Engineer: The target is transcription elongation factor GreA, from the Terrabacteria group.

Target sequence: MTDRHREIITREGLEKFQQELEYLTEVRRKEVADRIRQAREFGDISENSEYDDAKNEQYLLERRISEIQRRIRNARVVDPSDHADDSVNIGSRVTLKVVGSGQERTFQIVGANESDPSSGKLSHSSPVGKAVLRRRVGERVTVTTPRGATEYEIVDVEKAS

Starting binder: DEDDELRRILASPGFDIFIALYYDPDDDDDDDGDDDEDERLERWARRFARKYGLKQLLWLLEQ

Predicted complex (target, then binder):
Amino acid sequence: MTDRHREIITREGLEKFQQELEYLTEVRRKEVADRIRQAREFGDISENSEYDDAKNEQYLLERRISEIQRRIRNARVVDPSDHADDSVNIGSRVTLKVVGSGQERTFQIVGANESDPSSGKLSHSSPVGKAVLRRRVGERVTVTTPRGATEYEIVDVEKAS
Amino acid sequence: DEDDELRRILASPGFDIFIALYYDPDDDDDDDGDDDEDERLERWARRFARKYGLKQLLWLLEQ
């Protein structure tokens, strides 16, 4: 396996993946197995839509489990305190100002699949995340999306604690 | 209904900022290379609404 497939993740992100994996393997796997067993008890499995639905759910569940296991195996945990102090990195809390309107918003940069809009966590792979990574306070970045380009100014960078 | 509400969201001015923050093109496994950007955006927005709920999407646009 090559280092190019390693995925940078925070300690908190790793813990969330581990918690999700535990839930899927200890709770959901059993629930789905029970659902399949019940469907078999009530009919011919080749024509039973409840059995087909349960088998499809099992397939999706096992794919999710495998994906989480792969991400944990390939993860490179990064402690925000190990990076150079001035630049935006995973774990940094960044305040951006939209050039023109002056609207400011603050986000924490997190790893892929760790984004959480309700808590202000922004994936490093998002358009804004990619644009601000490794940048410093005072730099302007242009973020291009399918709907156009917007220019932002980095007005504050704070390390996660 | 939900389709009408989603179309309104896609047309709103706040959606541009939302895309800049949360859009992830790497999550689109159904892209066959012929899709235009509007198709990709709609597919992504539907996945986002399914994952987080349509209420969450509306709340974020109002912030």

Analyst: All structures and outcomes here are a model's predictions, unverified by measurement.

Engineer: In the first trial, how do binder edits I17Q and I19V affect recognition of the target?

Analyst: Predicted recognition improves, making this the reference for further edits. The starting binder has no reliable placement. Now V19, in its second helix, rests against target T145 and R147, while Q17 grazes target V98, Q103, R105 and Y152. Glutamine may suit that partly polar edge better than isoleucine.

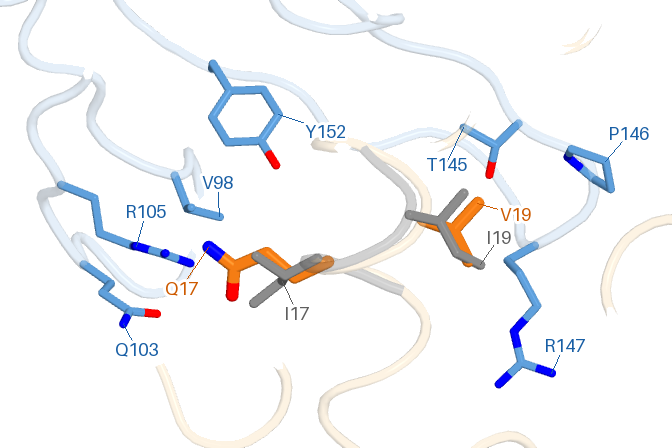
I17Q and I19V, old side chains gray and new ones orange, with target residues including Q103, R105, T145 and R147 in blue. Here and below, any dashes link polar atoms that lie close in one sampled model; only those that persist from model to model count as bonds in the text.

Engineer: What is the expected effect of D35A, E37W and K51R on binding?

Analyst: Essentially none is expected, so the reference stays. Tryptophan at binder position 37 meets target P146, as glutamate does, while binder L41 loses that proline. Positions 35 and 51 make no lasting contact either way.

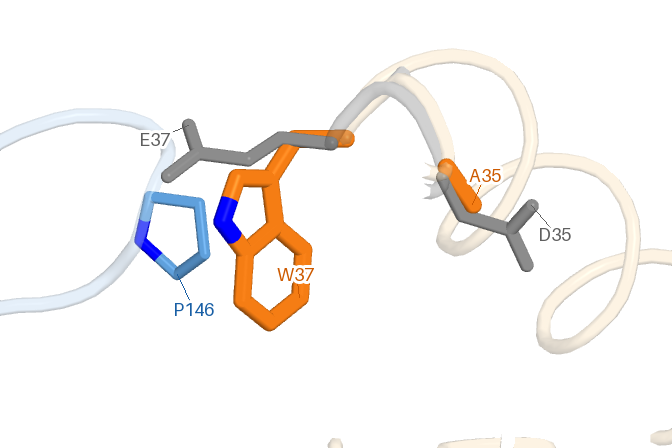
E37W and D35A with target P146, the old binder overlaid on the new pose.

Engineer: Tell me what D30G, D35A and F48M do to affinity.

Analyst: They raise predicted affinity and join the reference. Loop positions 30 and 35 stay off the target. F48M gives up contact with target P117, which binder F18 now takes, and binder L60 replaces Q56 against target S118. This repacking may help, though no edit is isolated.

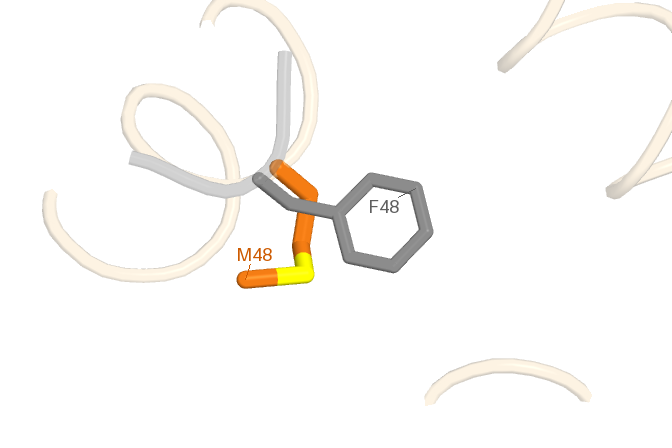
F48M, with the old binder overlaid on the new pose.

Engineer: How does recognition respond to E37W and Q56R?

Analyst: It looks essentially the same in the model, so neither is kept. W37 retains target P146, and R56 newly brushes target S118. Binder D24 gains hydrogen bonds to target N113 and S123, but binder V19 and Y23 lose packing, perhaps offsetting that.

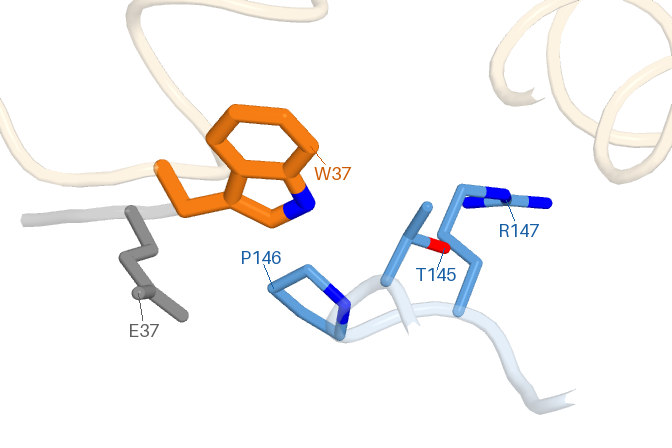
E37W with target T145, P146 and R147.

Engineer: What should I expect for binding from D16Q, L21F and Q63M?

Analyst: They are expected to diminish it sharply, leaving no credible bound arrangement, and are dropped. In the reference, D16 forms a salt bridge with target R147, L21 nestles against target F107, L122 and V128, and Q63 only skims the surface. Losing the charge or crowding that hydrophobic patch could be responsible.

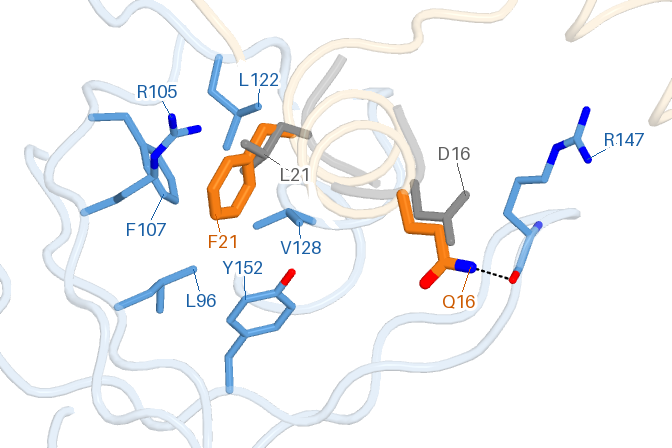
L21F and D16Q with target F107, L122, V128 and R147.

Engineer: What do V19A, A20E and Y22Q do to affinity?

Analyst: They greatly lower predicted affinity, with no dependable docking, so the reference stands. There, V19 lies against target T145 and R147, Y22 covers target P117 and L122, and A20 hydrogen-bonds to target V128, backbone to backbone. The edits plausibly strip away packing and force a charge into close quarters.

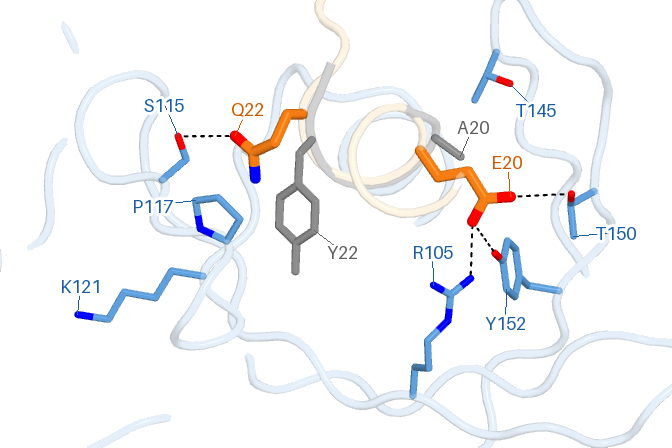
A20E and Y22Q with target R105, P117, T145 and Y152.

Engineer: How do D26W and D28N affect recognition?

Analyst: Modelled recognition is about the same, and neither is kept. Where the aspartates have no stable contact, W26 leans on target E7 and R71, and N28 makes a backbone hydrogen bond with target R64. Reaching these outlying residues brings no evident benefit.

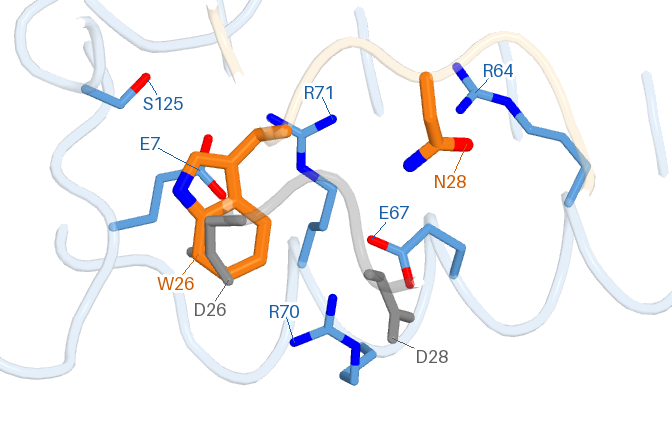
D26W and D28N with target E7, R64 and R71.

Engineer: What is the expected effect of Q17I and L60M?

Analyst: Weaker binding is expected, so the reference holds. The restored isoleucine grazes target V98 and Y152 but no longer the polar Q103 and R105. M60 keeps leucine's contacts with target P117 and S118, while binder Y23 loses packing against target P127. This fits a preference for glutamine at 17 without proving it.

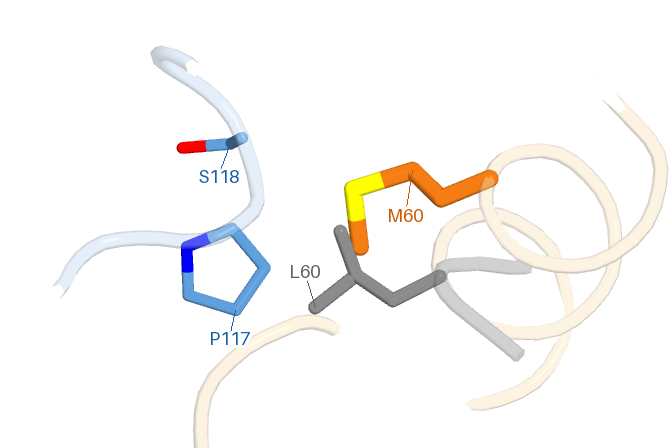
L60M with target P117 and S118.

Engineer: Tell me what Y22M, D28H and Q63D do to affinity.

Analyst: They lower computed affinity severely and are discarded. No convincing placement remains. In the reference, D28 and Q63 have little or no contact, so removing the Y22 ring from target P117 and L122 is the likeliest cause.

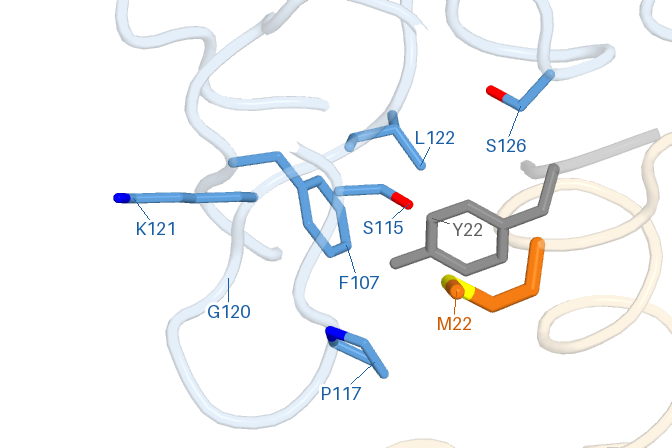
Y22M with target F107, P117 and L122.

Engineer: What happens to recognition with L10V and D26E?

Analyst: Predicted recognition suffers, and the reference stays. Position 10 keeps its backbone hydrogen bond with target R147, and the longer E26 just reaches target A112 and N113. Binder V19 loses target R147 while binder D24 gains hydrogen bonds, so the contacts give no clear explanation.

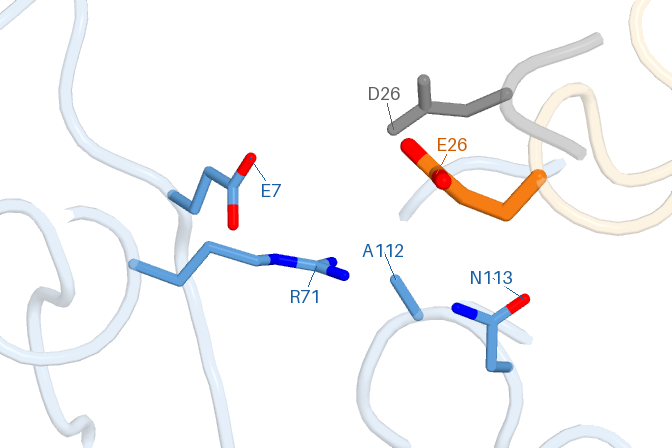
D26E with target E7, R71, A112 and N113.

Engineer: How are Y22F and L60I expected to affect binding?

Analyst: They are expected to diminish it and are not kept. F22 still meets target P117 and L122, and I60 still meets target P117 and S118. Tyrosine's hydroxyl or leucine's shape may matter, but the unchanged contacts cannot say which.

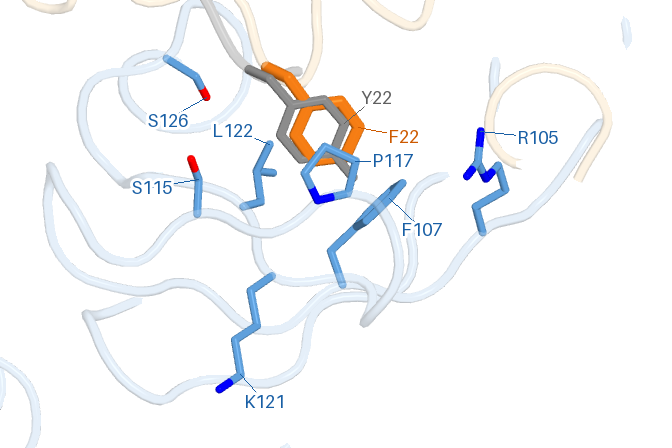
Y22F with target S115, P117 and L122.

Engineer: What do F15M, A20V and D26G do to affinity?

Analyst: They lower it in the model, so the reference remains. M15 only brushes target R147, where phenylalanine packs, and position 26 stays free. V20 keeps the backbone bond and adds contact with target V128, V143, T145 and Y152, yet binder V19 loses target T145 and binder Y52 loses packing against target P117. Extra bulk at 20 may shift the binder.

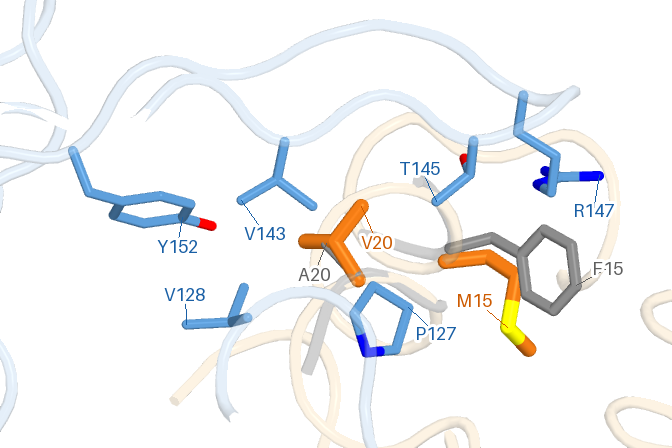
A20V and F15M with target V128, V143, T145 and R147.

Engineer: How do L6V, D26E and E37W affect recognition?

Analyst: Predicted recognition improves, giving a new reference. Position 6 remains off the target, W37 keeps target P146, and E26 now rests on target S125, despite the like charge of target E7 nearby. Binder Y22 and D24 gain contacts while V19 and L21 lose some. D26E and E37W also appear in trials without a gain, so neither can take sole credit.

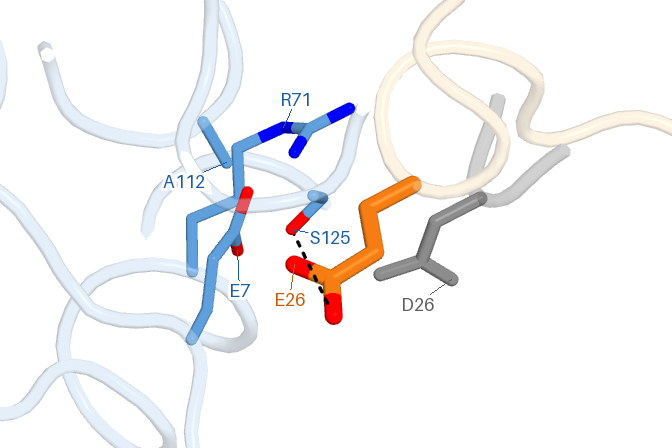
D26E with target E7, R71, A112 and S125.

Engineer: What should L10E, Y52M and Q56Y do to binding?

Analyst: They are expected to weaken it and are set aside. M52 still touches target P117 but lacks tyrosine's hydrogen bond to target D116, a plausible cost. E10 preserves the backbone bond with target R147, and position 56 still only skims target S118. Binder Y22, D27 and L60 also lose packing.

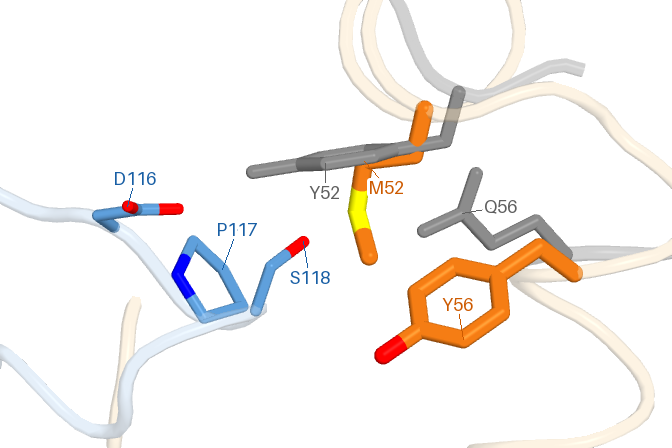
Y52M and Q56Y with target D116, P117 and S118.

Engineer: Tell me what D16A, Y23Q and W37D do to affinity.

Analyst: They lower predicted affinity, leaving the reference in place. A16 touches target R147 but cannot form the salt bridge. Position 23 remains marginal near target S126 and P127, and D37 still meets target P146. The missing charge pair may be the cause, although binder Y52 also loses its bond to target D116.

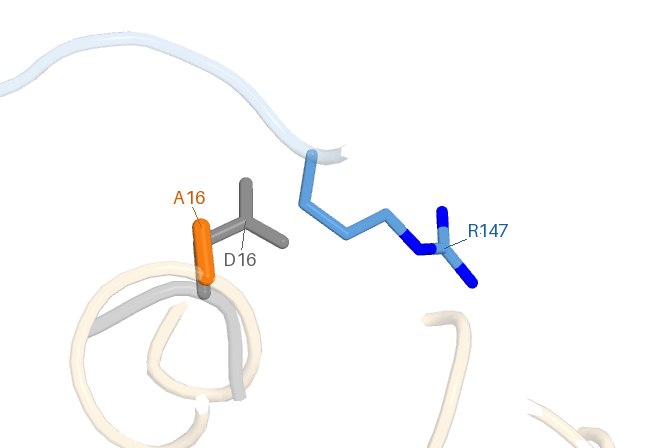
D16A with target R147.

Engineer: How does recognition change with D4A, D27I and W44F?

Analyst: It improves in the model, and all three are kept. I27 lies against target N113, as aspartate does, while positions 4 and 44 have no persistent contact. Binder V19 regains target T145 and R147, and binder Y52 adds target S118, though binder D24 loses its hydrogen bonds to target N113 and S123. The benefit may be indirect, through how the helices settle.

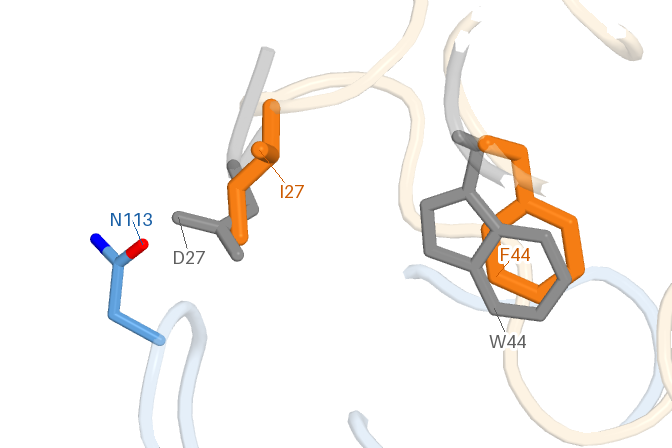
D27I and W44F with target N113.

Engineer: Which design is best overall?

Analyst: This latest reference, predicted to bind far better than the start. It carries D4A, L6V, I17Q, I19V, D26E, D27I, D30G, D35A, E37W, W44F and F48M.

Final binder: DEDAEVRRILASPGFDQFVALYYDPEIDDGDDGDADWDERLERFARRMARKYGLKQLLWLLEQ

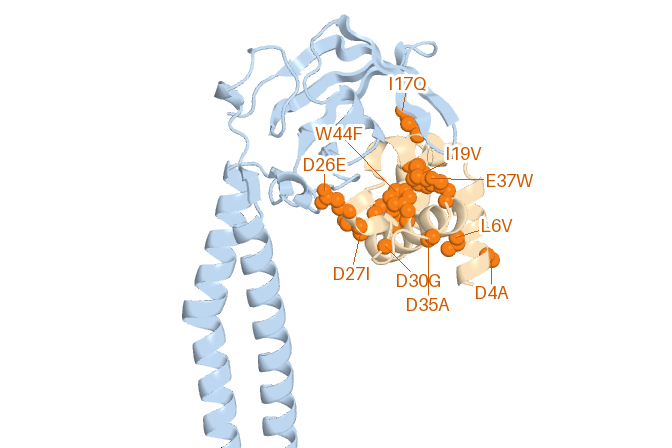
The final complex, target pale blue and binder pale orange, with side chains that differ from the start as orange spheres.

Engineer: What does this target want from a binder?

Analyst: The predictions favor an interface centred on the binder's second helix, though grouped edits make each preference an inference. Around target R147, they favor acidic D16 for the salt bridge, with aromatic F15 and compact V19 for packing. They also favor small A20 where the backbone meets target V128, leucine at 21 against target F107 and V128, and tyrosine at 22 over target P117 and L122.

Binder F18, Y52 and L60 cover target P117 and S118, with Y52 also hydrogen-bonding to target D116. At the edge, polar Q17 seems preferable to isoleucine.

The predictions argue against neutralising binder D16, enlarging A20 or L21, or replacing Y22, Y52 or L60. Both L10 substitutions also come in poorer designs, despite keeping their backbone bond. Extra peripheral contacts, such as binder D24's hydrogen bonds, are no reliable sign of stronger predicted binding.